Student: The target is a DUF5678 domain-containing protein from Gammaproteobacteria, possibly a single domain of it: MNAKKEVDDNFNFFKTQLSDFKKNHLNQYALLHKKQVSGFYESENDAIQIGMKDYGEGCFSVQKVASTNIELGYQSYVIF

The starting design is a 68-residue minibinder: QEEELDLLFEIQLKMQFIQNYIQNMIRYVKQSGGGENKEELIQKYRKEFKEFLEELLEEELELKKKKQ

Backbone model:
């Protein structure tokens, strides 16, 4: 599994669905694997645990469904 | 101009995806109490995050140069 490819695939799918997800899943956490959402969860940890169980380490993405804004970017302090 | 803004927004959203992915993996490893390999897994995720972010930062910089 290539983490970059998994993230790219999930990002592209999430991007196309974000407006729909916000209608019913705002502030929930989407669990993504291979360009699909397998579920929405109220807890980030629950989504991560399920992703680890169902797909394995590094083979899924968890993204909060939040309102779109221009500040959805990187935080450079995390690099270190 | 509008196309360039869409590309910048897309890159920034993708960076958030990567940041969330790595932070969530690190959080899971810390909470699960993995054996003696716990620290190695955290460093693996940090390395992957750094590599992905560096690639996207280069793309963001190139797009900002075109905008200016």
């Amino acid at each position: 599994m290539n983490a970059k490819k998994e993230v790219d695939d999930n990002f592209n799918f999430f991007k196309t669905q974000l407006s729909d997800f916000k209608k019913n899943h705002l502030n929930q956490y989407a669990l993504l694997h291979k360009k699909q959402v397998s579920g929405f969860y109220e807890s980030e940890n629950d989504a991560i645990q399920i992703g680890m169980k169902d797909y394995g380490e590094g083979c899924f993405s968890v993204q909060k469904v939040a309102s779109t804004n221009i500040e959805l970017g990187y935080q450079s302090y995390v690099i270190f | 101009q509008e196309e360039e803004l869409d590309l910048l927004f897309e890159i920034q959203l993708k960076m958030q995806f990567i940041q969330n992915y790595i932070q969530n993996m690190i959080r899971y490893v810390k909470q699960s109490g993995g054996g003696e390999n716990k620290e190695e897994l955290i460093q693996k995720y940090r390395k992957e995050f750094k590599e992905f972010l560096e690639e996207l930062l280069e793309e963001e910089l190139e797009l900002k140069k075109k905008k200016q």

What does the site look like?

Tutor: The binder has two helices, and the first makes most of the contacts. It lies along a largely hydrophobic target surface that includes Val7, Phe11, Phe14, Ile48 and Met52. The target also presents charged Asp8 and Lys15, polar Gln63 on a strand, and loop backbone around Gly58. Every structure and binding outcome here is computed, not measured.

Student: The starting design is our first baseline. Binder Gln19 only grazes target Gln75 and Val78. Is Q19D bad news for binding?

Tutor: No, the prediction is neutral, so the baseline stays. The aspartate rests against target Tyr74, but this first-helix position seems too peripheral for that to matter.

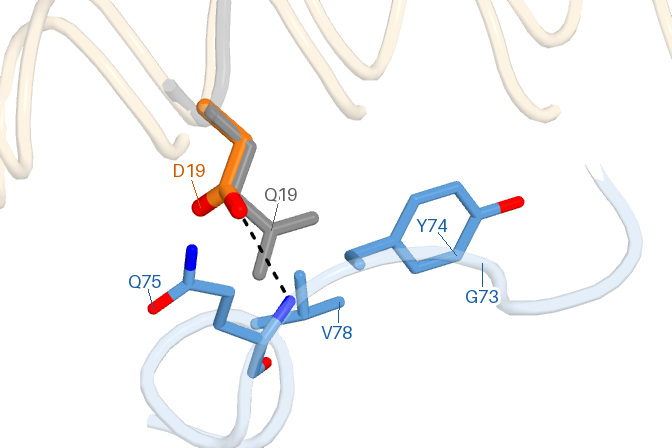
Q19D is shown with target Gly73, Tyr74, Gln75 and Val78, with the old side chain gray, the new one orange and target residues blue. Here and below, any dashes link polar atoms that lie close in one sampled model; the text goes by what most predictions agree on, which may be fewer bonds.

Student: Binder Met25 lies against target Phe60. Does M25Q impair binding?

Tutor: No, it improves predicted binding and joins the baseline. Gln25 still touches target Phe60, and also meets Gly58 and hydrogen-bonds to its backbone. Glutamine has roughly methionine's reach, and its amide probably suits exposed loop backbone better.

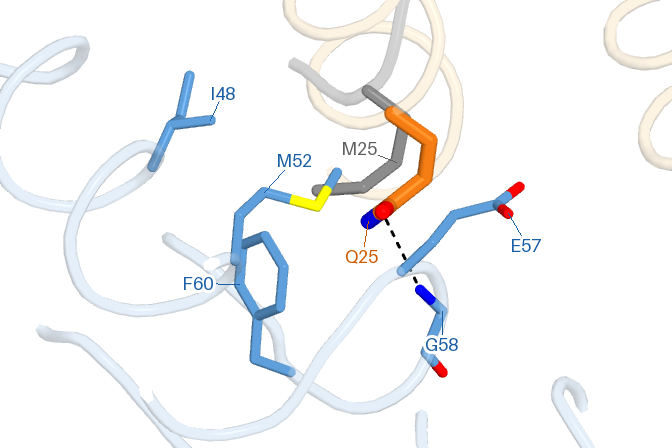
M25Q is shown with target Ile48, Met52, Glu57, Gly58 and Phe60.

Student: On the second helix, binder Glu48 skims target Ala3 and Lys4. How does E48N compare with the baseline?

Tutor: Its predicted affinity falls short. Asn48 only brushes target Ala3, and neighboring binder Phe49 loses target Ala3, Lys4 and Val7. Other second-helix contacts form, though, so the cause is unclear.

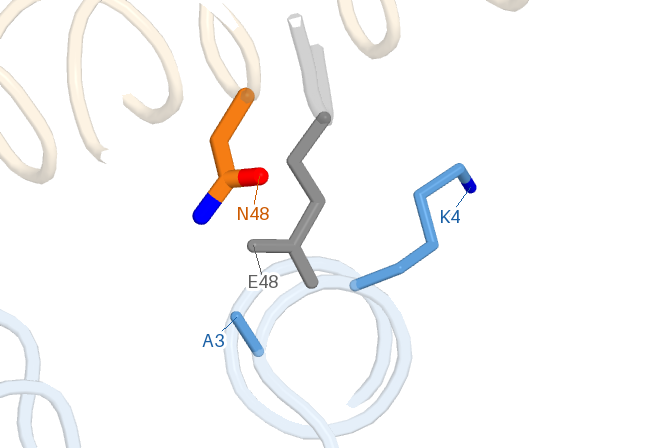
E48N is shown with target Ala3 and Lys4.

Student: Binder Tyr21 sits among target Ala3, Val7, Gly58 and Phe60, hydrogen-bonding to the Gly58 backbone. How does Y21E rank when paired with E48W at that lightly touching position?

Tutor: Far below the baseline in the prediction, with no reliable placement of the binder to read contacts from. Putting a carboxylate where the ring fits is plausibly costly, but the bulky tryptophan could also contribute.

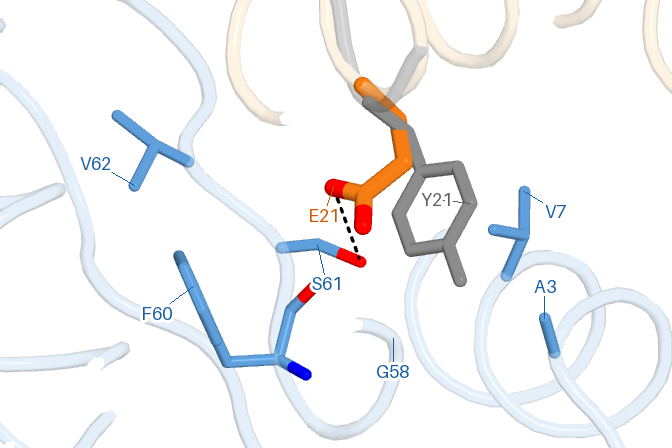
Y21E is shown with target Ala3, Val7, Gly58 and Phe60.

Student: Binder Gln16 hydrogen-bonds to target Gln63 and touches Leu72. Is Q16R bad news?

Tutor: No, computed binding is about the same, and Gln16 stays. Arginine stretches along target Leu72, Gly73 and Tyr74 and bonds to the Gly73 backbone, apparently an even trade.

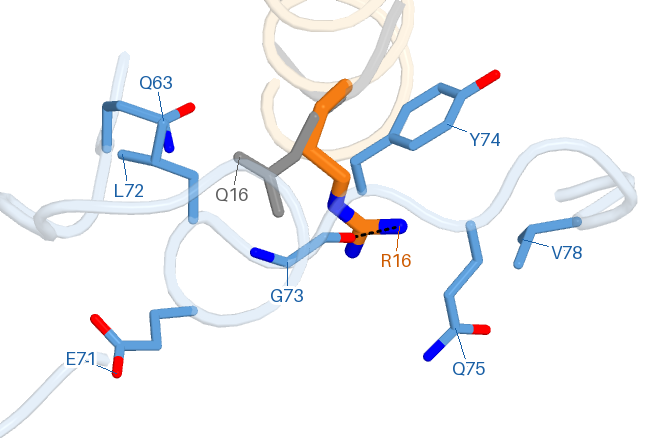
Q16R is shown with target Gln63, Leu72, Gly73 and Tyr74.

Student: Binder Gln31 has no lasting target contact in the baseline. Does Q31A impair binding?

Tutor: No, predicted binding is left intact, and the baseline is unchanged. Alanine makes no stable contact either, suggesting that the interface asks little of this position.

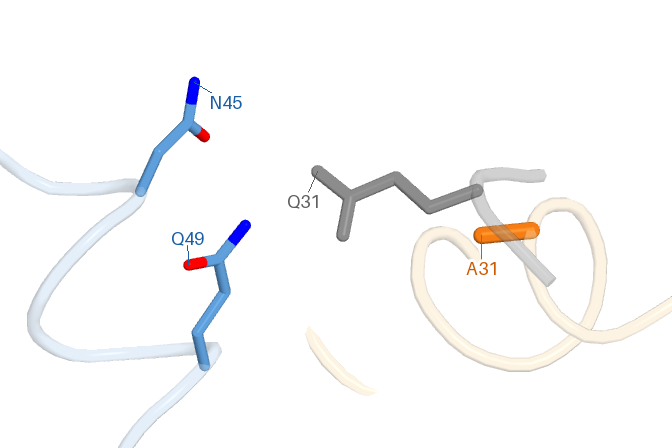
Q31A is shown with target Asn45 and Gln49.

Student: From the second helix, binder Leu41 leans on target Glu57, and binder Tyr45 hydrogen-bonds to it. How does the variant with L41N and Y45H compare?

Tutor: It is expected to fall short of the baseline. Neither new residue holds on to the target, and binder Gln25 loses target Phe60. Releasing target Glu57 may loosen that loop, though the two replacements cannot be judged separately.

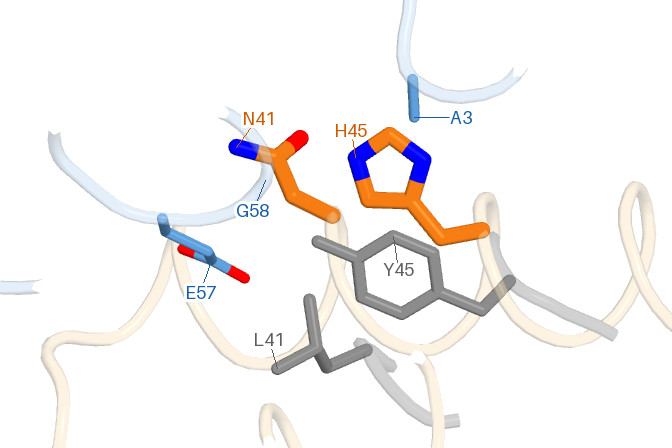
L41N and Y45H are shown with target Ala3, Glu57 and Gly58.

Student: Binder Asn24 rests on target Ile48. Where does N24E rank?

Tutor: Below the baseline in predicted binding. Glu24 keeps target Ile48 and adds packing and a backbone hydrogen bond at Val62, while binder Gln25 loses target Phe60. Partly burying a charge beside hydrophobic residues may cost more than the new bond returns.

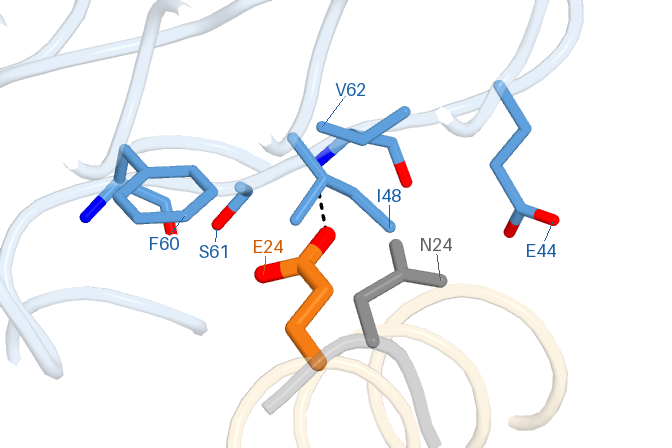
N24E is shown with target Glu44, Ile48, Phe60 and Val62.

Student: Early in the first helix, binder Phe9 contacts target Leu18 and Asn69. Is F9E bad news?

Tutor: No, good news: predicted binding rises, and F9E is carried forward. Glu9 makes a backbone hydrogen bond with target Asn69, and binder Phe17 gains target Val7. A polar residue may suit this edge and let the helix settle better.

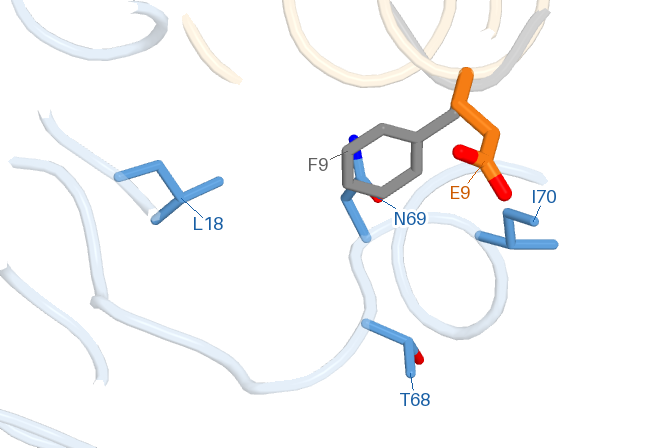
F9E is shown with target Leu18, Thr68, Asn69 and Ile70.

Student: Binder Gln12 lies against target Tyr74. Does Q12L impair binding?

Tutor: Yes, modelled binding is severely impaired. Leu12 finds no stable partner and the binder shifts. Despite new contacts elsewhere, binder Phe17, Tyr21 and Gln25 lose packing on target Val7, Phe60 and Gly58, respectively. The damage may come from that wider rearrangement.

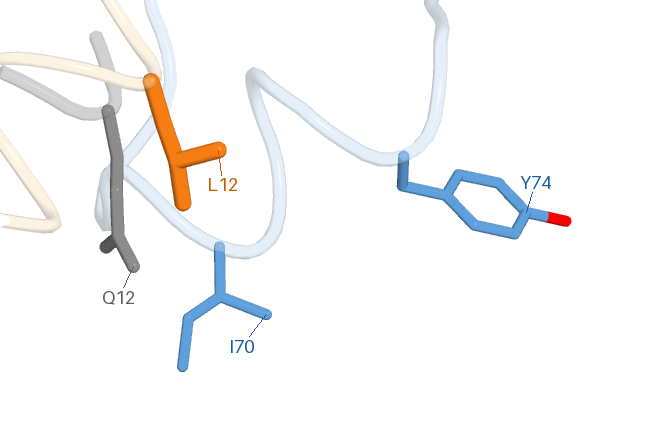
Q12L is shown with target Ile70 and Tyr74.

Student: Binder Glu48 now touches target Lys4, while binder Phe52 hardly reaches target Asp8. How do E48L and F52S together compare with the baseline?

Tutor: They outperform it in the prediction, and both are kept. Leu48 covers target Ala3 and Lys4, Ser52 has no regular contact, and binder Ile26 gains target Phe80. Binder Gln12 moves from target Tyr74 to Glu71, while the binder's Glu9 hydrogen bond and Arg27 salt bridge disappear. Leucine plausibly suits alanine's methyl group and lysine's hydrocarbon stem, but neither replacement can take sole credit.

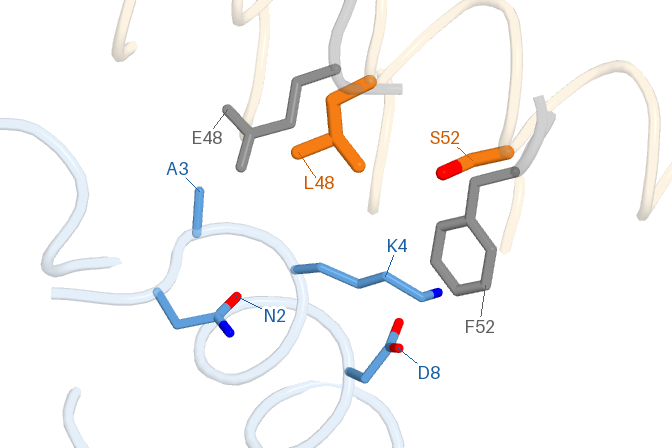
E48L and F52S are shown with target Asn2, Ala3, Lys4 and Asp8.

Student: Binder Lys14 forms a salt bridge with target Asp8 and lies along Phe11. How does K14H rank?

Tutor: Below the baseline in computed binding. Histidine keeps both partners, but the salt bridge becomes a hydrogen bond, and binder Phe17 loses target Val7. Lysine's length and dependable positive charge probably serve the aspartate better.

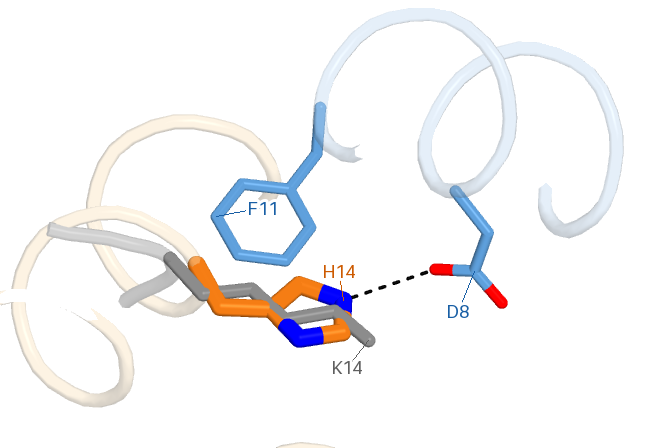
K14H is shown with target Asp8 and Phe11.

Student: Binder Phe49 now meets Phe80 at the end of the target chain. Is F49L bad news?

Tutor: No, it is predicted to be neutral, so Phe49 stays. Leucine just brushes target Ile79, and binder Ile22 also loses target Phe80. These particular contacts with the target's tail seem dispensable.

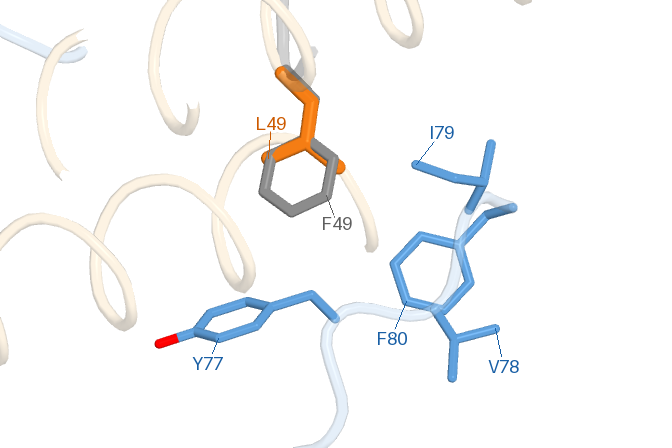
F49L is shown with target Tyr77, Val78, Ile79 and Phe80.

Student: Binder Tyr21 retains its earlier contacts and now touches target Ser61 too. Does Y21T impair binding?

Tutor: Yes, predicted binding drops sharply. Thr21 reaches only target Val7, and binder positions 21 and 25 both lose their hydrogen bonds to target Gly58. Threonine has a hydroxyl, but seems too short to bridge the target's helix and loop.

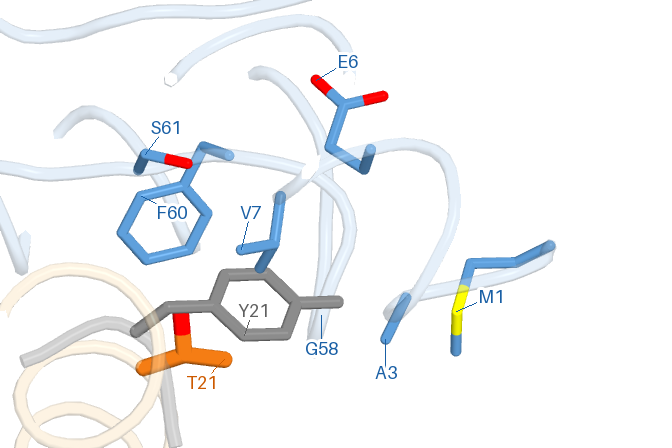
Y21T is shown with target Ala3, Val7, Gly58, Phe60 and Ser61.

Student: Binder Gln12 touches target Glu71, and binder Tyr28 covers target Met52, Gly56 and Glu57. How does Q12N with Y28R compare?

Tutor: Its expected affinity falls far short of the baseline. Asn12 loses steady contact, Arg28 lies on target Ile48 and Met52 without touching the loop, and binder Ile26 loses target Phe80. Either replacement could be responsible, especially as position 12 also tolerates leucine poorly.

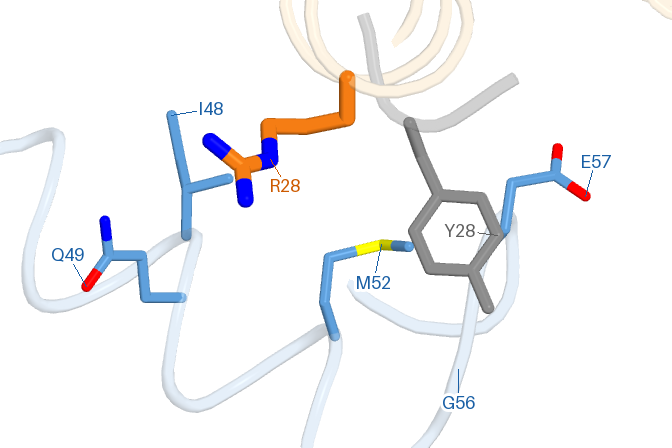
Y28R is shown with target Ile48, Met52, Gly56 and Glu57.

Student: Binder Phe17 nestles among target Val7, Asn10, Phe11, Phe14, Leu32, Ser61 and Gln63. Where does F17I rank?

Tutor: Far below the baseline in the prediction. Isoleucine retains only target Phe11, Phe14 and Gln63. Being hydrophobic is apparently not enough, since a short, branched side chain cannot fill this pocket as a flat ring does.

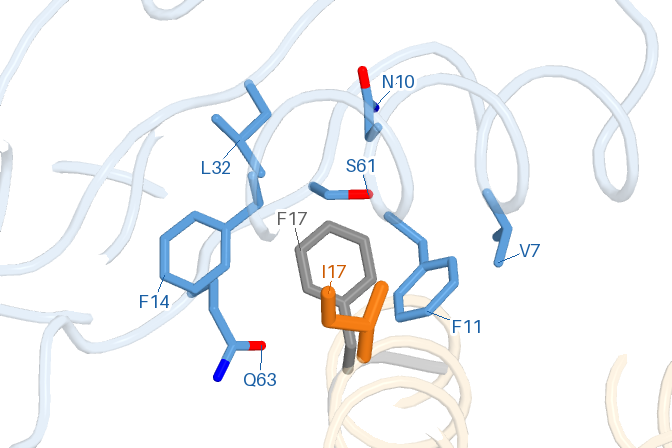
F17I is shown with target Val7, Phe11, Phe14, Leu32 and Gln63.

Student: Back at binder Tyr21, which spans target Val7 and the Gly58 loop, is Y21R bad news?

Tutor: Yes, modelled binding suffers badly. Arginine touches target Val7 and Gly58, forms a salt bridge with Glu6, and bonds to the Gly58 and Phe60 backbones. Yet the binder shifts, and its Gln25 loses the bond to target Gly58. Together with the threonine and glutamate variants, this suggests that polar groups cannot substitute for the ring's fit.

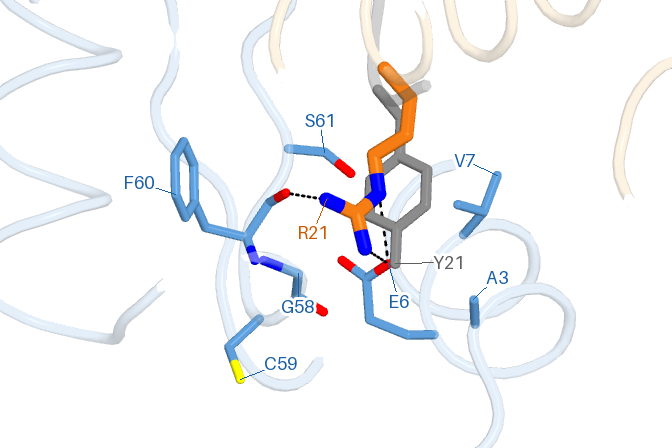
Y21R is shown with target Glu6, Val7, Gly58 and Phe60.

Student: Binder Leu57, on the second helix, has no persistent target contact. Does L57E impair binding?

Tutor: No, predicted binding holds level, and the baseline stays. The glutamate also remains free of the target, which probably explains the tolerance. Binder Gln12 loses target Glu71 at no evident cost, so that contact alone does not explain the sensitivity of position 12.

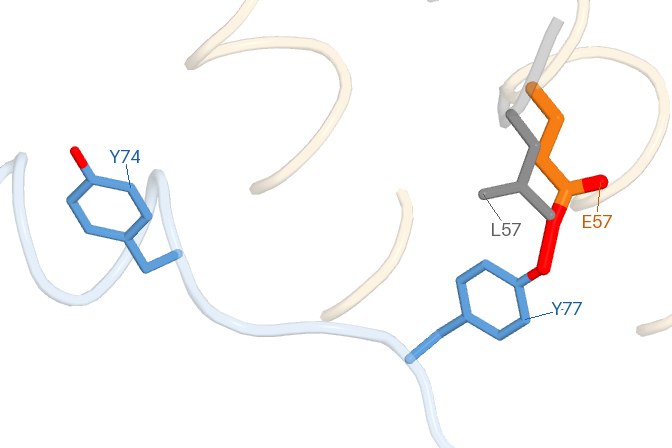
L57E is shown with target Tyr74 and Tyr77.

Student: Which design is best overall?

Tutor: The one carrying M25Q, F9E, E48L and F52S. It is predicted to bind far better than the start, with a confidently modelled interface: QEEELDLLEEIQLKMQFIQNYIQNQIRYVKQSGGGENKEELIQKYRKLFKESLEELLEEELELKKKKQ

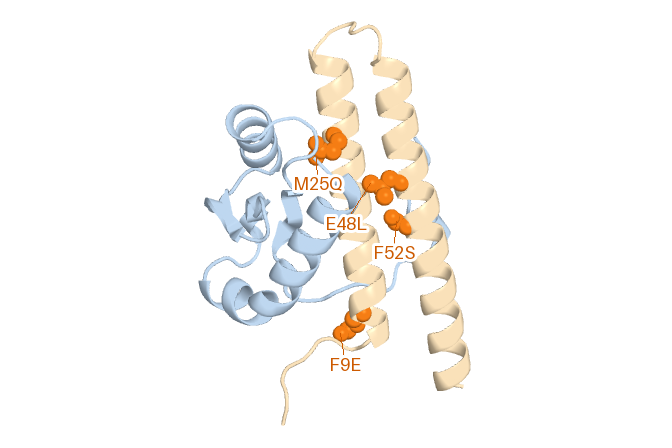
The final complex is shown with the target pale blue, the binder pale orange and side chains that differ from the start as orange spheres.

Student: What does this target want from a binder?

Tutor: The predictions favor two aromatic anchors on the binder's first helix: Phe17 in the pocket beside target Phe11 and Phe14, and Tyr21 between target Val7 and the Gly58 loop. Around them, they favor binder Gln25 for hydrogen bonds to that loop's backbone, Lys14 for a positive charge opposite target Asp8, and Glu9 at the edge. Glutamine is preferred at binder position 12, and neutral asparagine at 24.

Paired replacements give less direct support for binder Tyr28, Leu41 and Tyr45 around target Glu57, and for binder Leu48 together with Ser52. Binder positions 16, 19, 31, 49 and 57 each accept the one replacement tried, without predicted gain.

The predictions argue against shrinking or charging the anchors, placing an acid beside target Ile48, or gaining polar contacts at the price of displacing the binder.